# Interface mutations in a minibinder against a putative acetyltransferase

The target is a putative acetyltransferase from Halolamina salifodinae, or possibly one domain of it: MVILRAARDDDTPQLTEVRTSTLRERASGSYSESELAAIAPKNPDPDRGSGTIQNESFDVIVAQDDGILGFGVVHPSDCQIHGLYVKPEATGEGVGTALLEELEQRCRETGSESLFALATLNAAPFYLKRGYEKISERTISEEPEIPVIHVEKSFAEE

The starting binder has 63 residues: SSEEVRELREEMRELAREPGGLEEARRVYEEAREDPALREEAERLLQMVQDKVQAYKDFGAPV

A model of the two together, with the target as the first chain:
């Protein structure tokens, strides 16, 4: 049975692994190796994430069975998803949808009228199938710059 | 004025959408803090931008 719970500091090595493996497996067809190295380095710092997990302005939500299957990161009052990752072996079990719906609910609870993400190119279809629309193409300022899709869902049109 | 606060808020939120906006957000903050009516909100908004940049460093680009 998959549960959703708040992230804890001791989750960071697992979250880092889920994020890195998901990006490298899912995004490798959409990005060059230099682009992947900027967003999903092969040897990531396993302690990254602690500051945001502890920051009350963010909700970091973990989907767990025996272990962590995926997680999502949202800034509810400013209406932005900062991450949504599901292990490759857990794909197709509704984990991504469950996480997304929880992040959306967190934003609705603040009175927000919409929610957006800067989706990687490979992830944009996931959002489009779930009521988001493509607003624009843009880049994240990295070296090299990383192309992404600005997707947004209006809660008023549900 | 409340319109100036709203405009500052909108500008900072746009800059906060991805990490490359931090440099401009700092510049906007430095200008806004000179006005006592905007100073408190400018401080809060810069903190929000810094926090969102940290979230990017922590968890990277969204999937």
């Amino acid at each position: 049975m998959v549960i959703l719970r708040a992230a804890r500091d001791d989750d960071t090595p697992q979250l880092t692994e889920v994020r890195t493996s998901t990006l490298r497996e899912r995004a490798s067809g959409s990005y060059s190796e230099s682009e992947l190295a900027a967003i999903a380095p092969k040897n990531p710092d396993p302690d990254r994430g602690s500051g945001t997990i502890q920051n009350e302005s963010f909700d970091v939500i973990v989907a767990q069975d025996d272990g962590i299957l995926g997680f999502g990161v949202v800034h509810p009052s400013d209406c932005q998803i900062h991450g949504l990752y599901v292990k490759p072996e857990a794909t197709g079990e509704g984990v991504g949808t469950a996480l997304l719906e929880e992040l959306e609910q967190r934003c609705r609870e603040t009175g927000s009228e919409s929610l957006f993400a800067l989706a990687t190119l490979n992830a944009a279809p996931f959002y489009l199938k779930r009521g988001y629309e493509k607003i624009s193409e843009r880049t994240i300022s990295e070296e090299p710059e990383i192309p992404v899709i600005h997707v947004e869902k209006s809660f008023a049109e549900e | 004025s409340s319109e100036e606060v709203r405009e500052l808020r909108e500008e900072m939120r746009e800059l906060a959408r991805e990490p490359g906006g931090l440099e401009e957000a700092r510049r906007v903050y430095e200008e806004a803090r000179e006005d006592p009516a905007l100073r408190e909100e400018a401080e809060r908004l810069l903190q929000m931008v810094q926090d969102k940049v940290q979230a990017y460093k922590d968890f990277g680009a969204p999937v």

The site spans strands, helices and loops of the target. Binder helix 1 and the following loop lie near target Asp78, Phe116 and Arg138. Binder helix 3 runs past target His75 and His82 and sets its Phe59 among target Ile53, Phe71 and Val73. The binder's C-terminal tail reaches target Tyr85, Leu118 and Thr120.

All structures and changes in binding described here are computed, and none has been measured. Each variant is built on and compared with the current lead, initially the starting design. Mutations always refer to the binder, as do residues not identified as the target's.

## G20D and K57Y

Predicted affinity decreases with G20D and K57Y. Loop residue Gly20 originally grazes target Ser141, while Lys57 in helix 3 hydrogen-bonds to target Arg48 through its backbone. The variant cannot be placed reliably, so contacts offer no explanation.

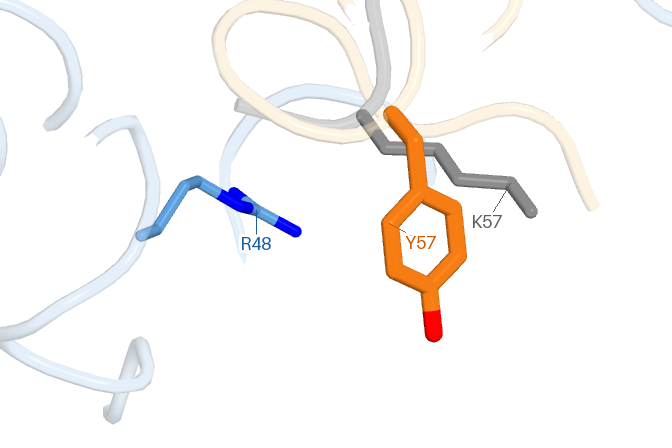
K57Y beside target Arg48, with the old side chain gray, the new one orange and the target blue. The close-ups each come from a single predicted structure, whose polar contacts are dashed; the description keeps to bonds found in a majority of the models.

## K52Q, Q54E and P62N

Together, K52Q, Q54E and P62N sharply decrease predicted affinity. In the current lead, Lys52 of helix 3 forms a salt bridge with target Asp78, Gln54 makes little contact, and tail residue Pro62 rests against target Leu118. Removing the lysine's charge may contribute, but the new binding geometry is uncertain.

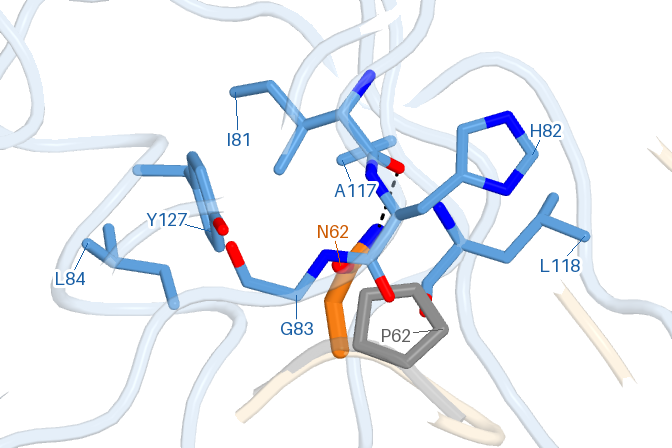
P62N near target His82, Ala117 and Leu118.

## M48F, A61P and P62A

Predicted affinity increases with M48F, A61P and P62A, and this variant becomes the current lead. In helix 3, Phe48 meets target His75 and Asp78, as methionine did. Pro61 keeps the backbone hydrogen bond to target Tyr85 and adds packing against target Ile39 and Thr120. Ala62 retains a backbone bond to target Thr120 and gains one to target Leu118, plausibly because alanine has the amide hydrogen that proline lacks. This comparison cannot divide the credit.

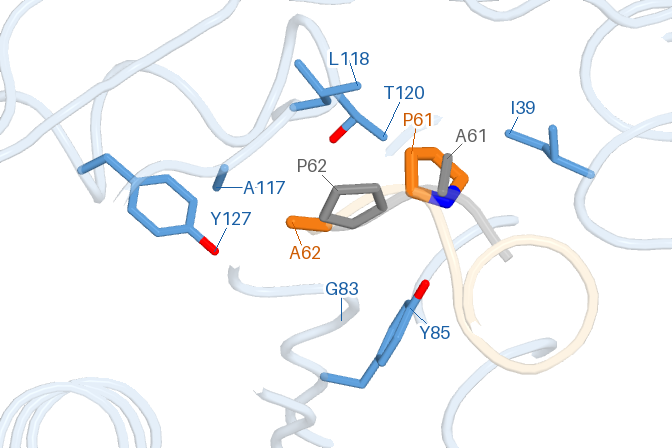
A61P and P62A with target Ile39, Tyr85, Leu118 and Thr120.

## Y56F

Y56F leaves predicted affinity about the same and is not retained. This helix 3 position loses its hydrogen bond to target Glu142, while the ring stays against target Ile140 and reaches target Leu118. Either the bond contributes little or the new packing compensates.

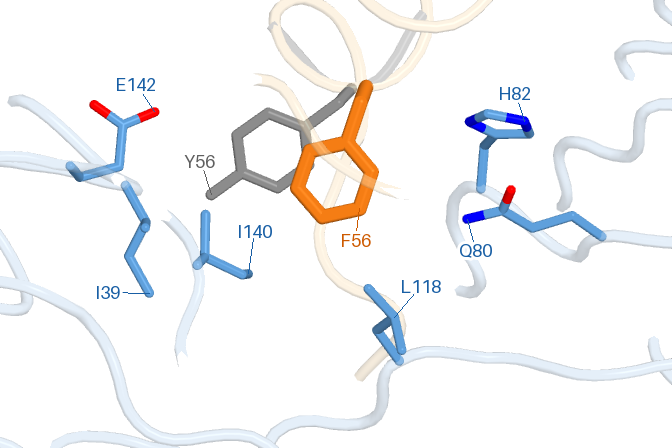
Y56F near target Leu118, Ile140 and Glu142.

## A55Y

With A55Y, predicted affinity is essentially unchanged, so alanine stays. Both side chains contact target Phe58 and His82 from helix 3, but tyrosine also reaches target Val73 and bonds to the backbone of target His82. The binder shifts, however, and loses hydrogen bonds to target Gln80 and Ser141, which may cancel the gains.

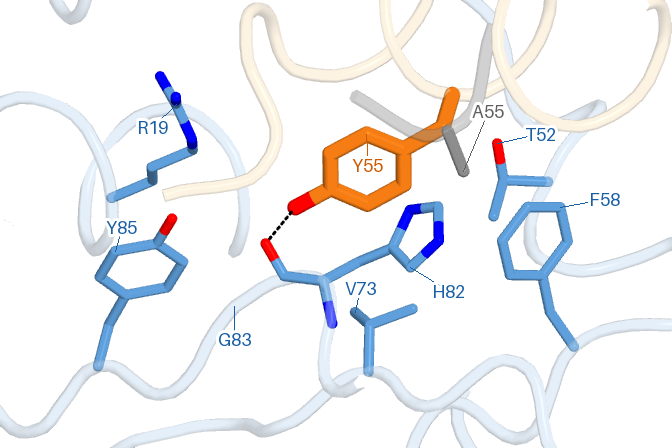
A55Y among target Phe58, Val73 and His82.

## R17E, Q54H and D58T

A large decrease in predicted affinity follows R17E, Q54H and D58T. Beforehand, Arg17 in helix 1 contacts target Phe116, Gln54 is peripheral, and Asp58 in helix 3 hydrogen-bonds to target Arg48 and Thr52. Branched threonine may suit this helix end poorly, although no dependable structure is available to test the idea.

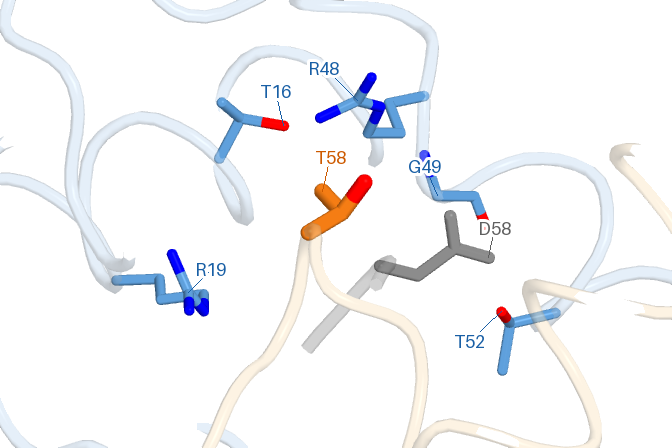
D58T beside target Arg48, Gly49 and Thr52.

## Y56A and V63N

Combining Y56A with V63N increases predicted affinity, and both are carried forward. Ala56 gives up the tyrosine's contacts with target Ile140 and Glu142, suggesting that the ring is dispensable. Terminal Asn63 preserves valine's packing against target Leu23 and Tyr85 and adds a hydrogen bond to target Thr120. A small amide may suit this partly polar spot, though neither mutation is isolated.

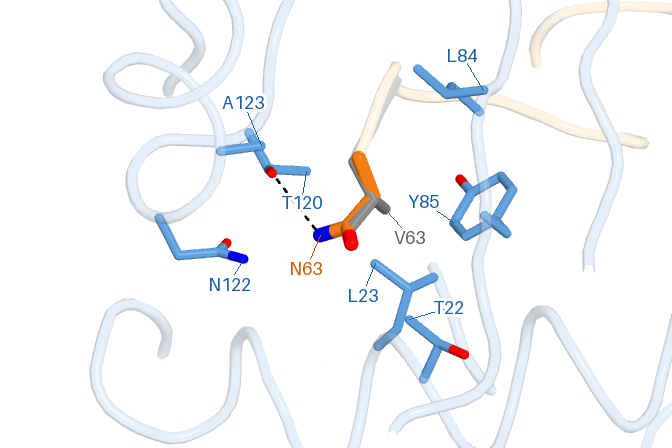
V63N with target Leu23, Tyr85 and Thr120.

## E14Q, K57V and A62L

The variant carrying E14Q, K57V and A62L shows decreased predicted affinity. In helix 1, Gln14 loses glutamate's salt bridge to target Arg138. Val57 keeps the backbone bond to target Arg48, and Leu62 adds packing against target Ile81, Gly83, Ala117 and Leu118. The lost charge pair, valine's low helix propensity or crowding of the tail could outweigh that packing.

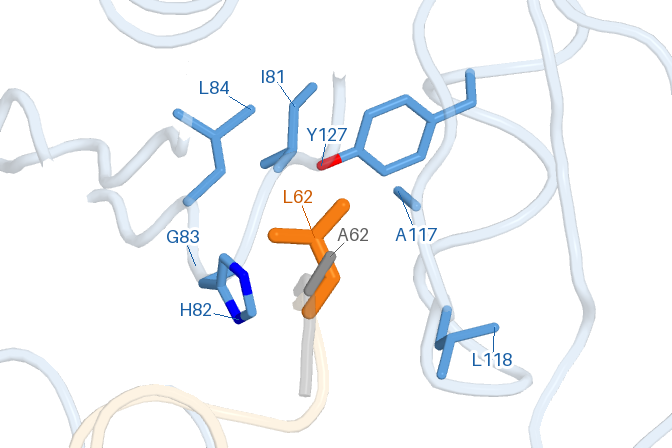
A62L among target Ile81, Gly83, Ala117 and Leu118.

## G20S, K57E and F59K

Predicted affinity decreases steeply with G20S, K57E and F59K. Gly20 and Lys57 previously interact through their backbones, whereas Phe59 sits against target Ile53, Phe71 and Val73. Placing a charge in that hydrophobic pocket is probably costly, but the variant has no reliable placement and the other mutations may contribute.

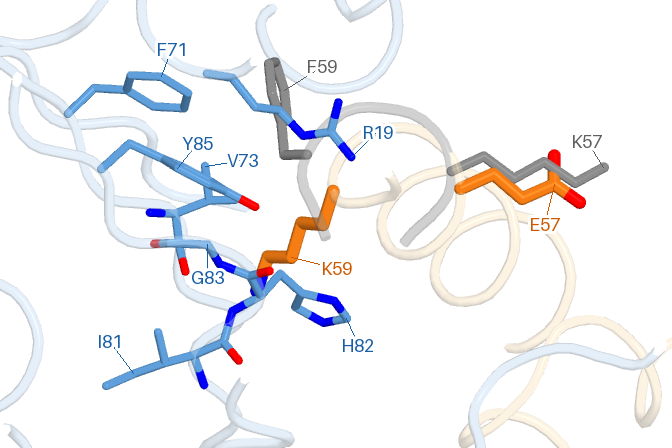
F59K and K57E, overlaid on the current lead's pose, with target Arg19, Phe71 and Val73.

## R13K, D51N and K52A

R13K, D51N and K52A greatly decrease predicted affinity. Target Asp78 loses its salt bridges with both Arg13 in helix 1 and Lys52 in helix 3. Asn51 lacks aspartate's hydrogen bond to target Asn55, and Ala52 only brushes target His82. The result is consistent with the collective loss of a polar network.

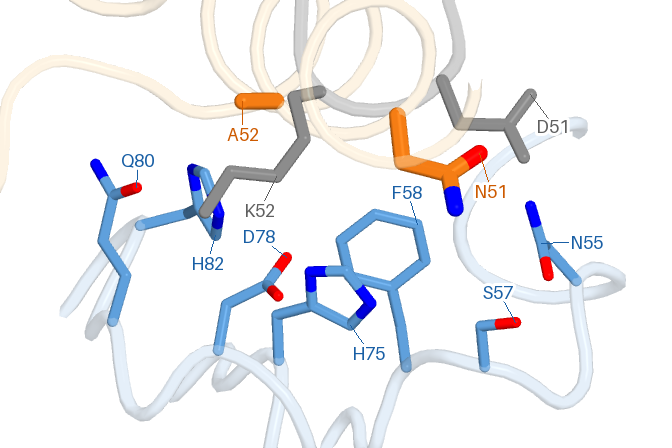
K52A and D51N near target Asn55, Asp78, Gln80 and His82.

## R17I

On its own, R17I increases predicted affinity and joins the current lead. Arginine had placed a positive charge close to target Arg138. Isoleucine keeps the contact with target Phe116 and also settles against target Leu118 and Arg138. Relief of repulsion and better nonpolar packing are both likely reasons.

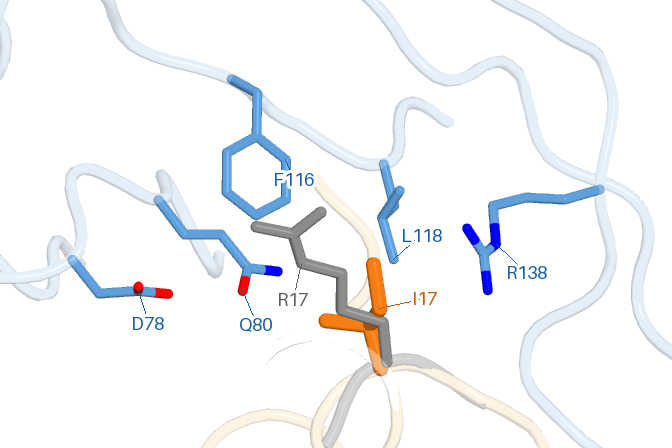
R17I beside target Phe116, Leu118 and Arg138.

## P61L

P61L decreases predicted affinity. Leucine touches target Ile39, Thr120 and Ile140 just as proline does, but neighboring Gly60 loses its backbone bonds to target Arg19 and Tyr85. Proline's ring may therefore help shape the tail in a way that hydrophobic bulk cannot.

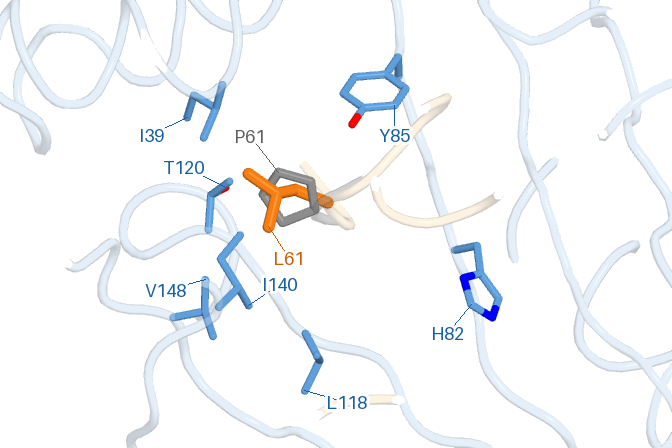
P61L among target Ile39, Thr120 and Ile140.

## K52Q

K52Q alone brings a large decrease in predicted affinity. Glutamine still meets target His82 but loses the salt bridge to target Asp78, the hydrogen bond to target Gln80 and the packing against target His75. Lysine's charge and reach appear central, in agreement with both earlier variants that replace it.

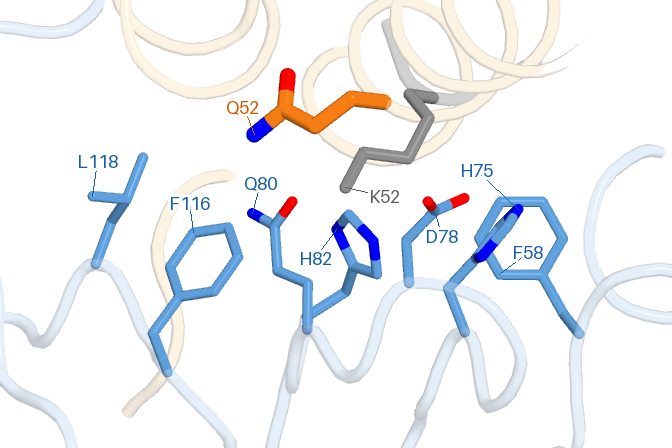
K52Q with target His75, Asp78, Gln80 and His82.

## F48M

Predicted affinity decreases markedly with the reversion F48M. Methionine retains contact with target Asp78 but loses target His75, and Phe59 no longer reaches target Ile53. A rigid aromatic face probably covers the histidine better than a flexible chain does. This variant isolates the value of Phe48, at least in the current lead.

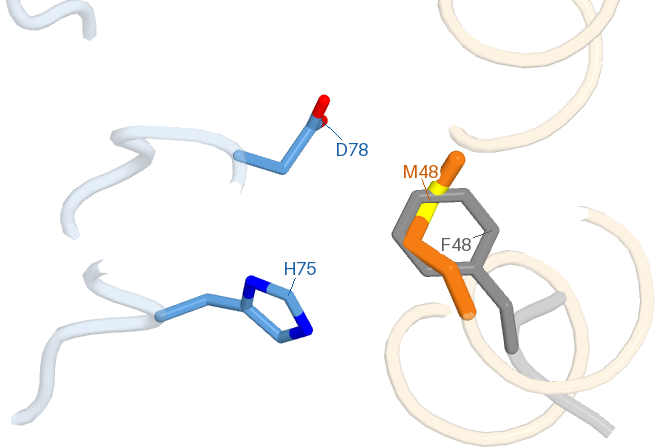
F48M beside target His75 and Asp78.

## E14P and P61G

Pairing E14P with P61G strongly decreases predicted affinity. Position 14 loses its salt bridge to target Arg138, although Glu18 forms one instead. Gly61 keeps the backbone bond to target Tyr85 but none of proline's packing. Proline may also distort helix 1 while glycine loosens the tail, and these effects cannot be separated.

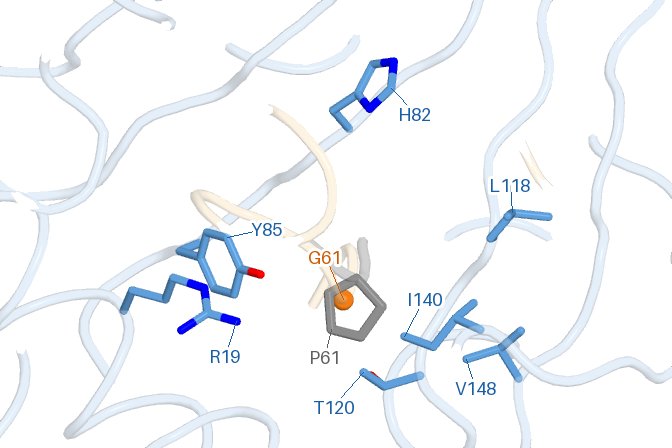
P61G near target Tyr85, Thr120 and Ile140.

## E18R

E18R makes no appreciable difference to predicted affinity and is not adopted. Either side chain at this loop position only skims target Arg138, which may explain why reversing the charge is tolerated.

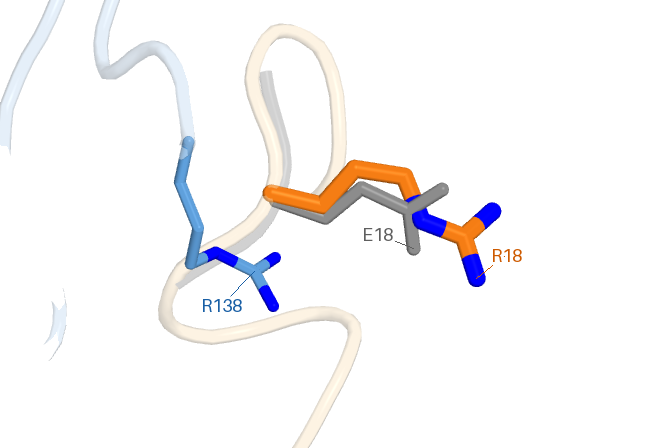
E18R beside target Arg138.

## N63K

A decrease in predicted affinity accompanies N63K. Lysine keeps the backbone bond to target Leu84 but trades packing against target Leu23 and Tyr85 for target Leu84 and Ala123. The hydrogen bond to target Thr120 disappears, suggesting that the shorter amide fits better.

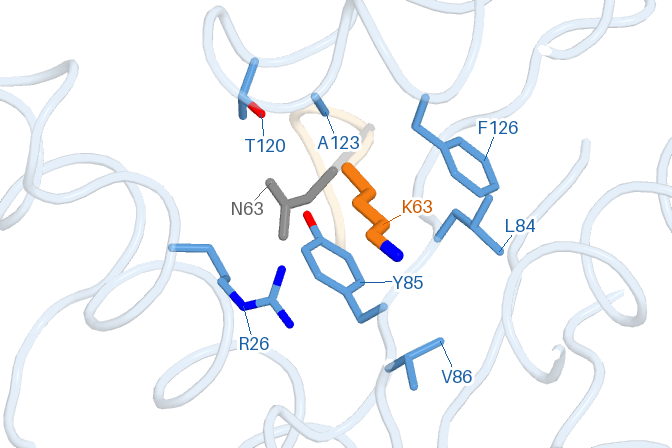
N63K with target Leu84, Tyr85, Thr120 and Ala123.

## E18R and P61E

With E18R and P61E, predicted affinity decreases. Arg18 remains marginal, while Glu61 loses proline's packing and its backbone bond to target Tyr85. The flanking Gly60 and Ala62 lose backbone bonds too. Since E18R alone is neutral, P61E is the likelier cause.

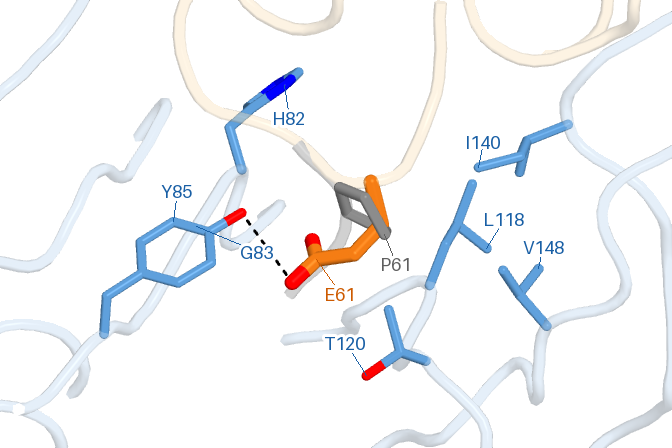
P61E near target Tyr85, Leu118, Thr120 and Ile140.

## E14Y, K52H and N63T

E14Y, K52H and N63T produce a large decrease in predicted affinity. Tyr14 loses the salt bridge to target Arg138. His52 stays against target His75 and His82 but no longer bonds to target Asp78 or Gln80, and Thr63 lacks the hydrogen bond to target Thr120. Given the K52Q result, losing lysine could explain much of the effect.

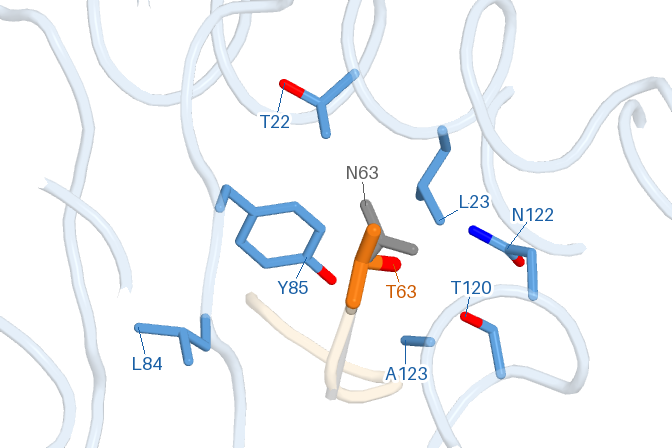
N63T with target Thr22, Leu84, Tyr85 and Thr120.

## R17I, M48F, Y56A, A61P, P62A and V63N together

The best design overall is the lead established by R17I: SSEEVRELREEMRELAIEPGGLEEARRVYEEAREDPALREEAERLLQFVQDKVQAAKDFGPAN

It carries R17I, M48F, Y56A, A61P, P62A and V63N. Its predicted affinity is far higher than that of the starting design, and its interface is modelled with confidence.

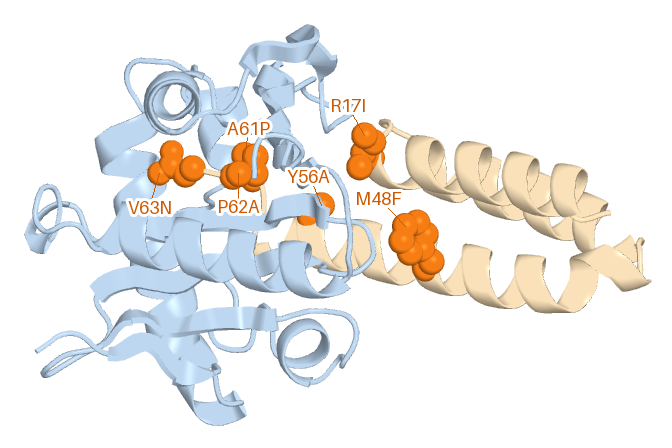
The whole final complex, with the target pale blue, the binder pale orange and side chains that differ from the start as orange spheres.

## What the predictions favor at this site

The strongest predicted preferences lie in binder helix 3: an aromatic Phe48 against target His75, and a long, positive Lys52 reaching target Asp78 and Gln80. In helix 1, hydrophobic Ile17 is favored over arginine beside target Phe116 and Arg138. The tail does best with rigid Pro61 and a compact, polar Asn63 bonded to target Thr120.

Evidence from combined mutations, which is less certain, supports keeping Phe59 in its hydrophobic pocket, Arg13 and Glu14 in their salt bridges, Asp51 and Asp58 as hydrogen-bond acceptors, and a small Ala62 whose backbone pairs with the target's. Positions 18, 55 and 56 tolerate the replacements tried.

The predictions argue against neutralizing Lys52, removing the ring at position 48, replacing Pro61 or putting lysine at position 63. Nor do they reward added contacts as such, since the bulkier variants at positions 55 and 62 touch more of the target without increasing predicted affinity.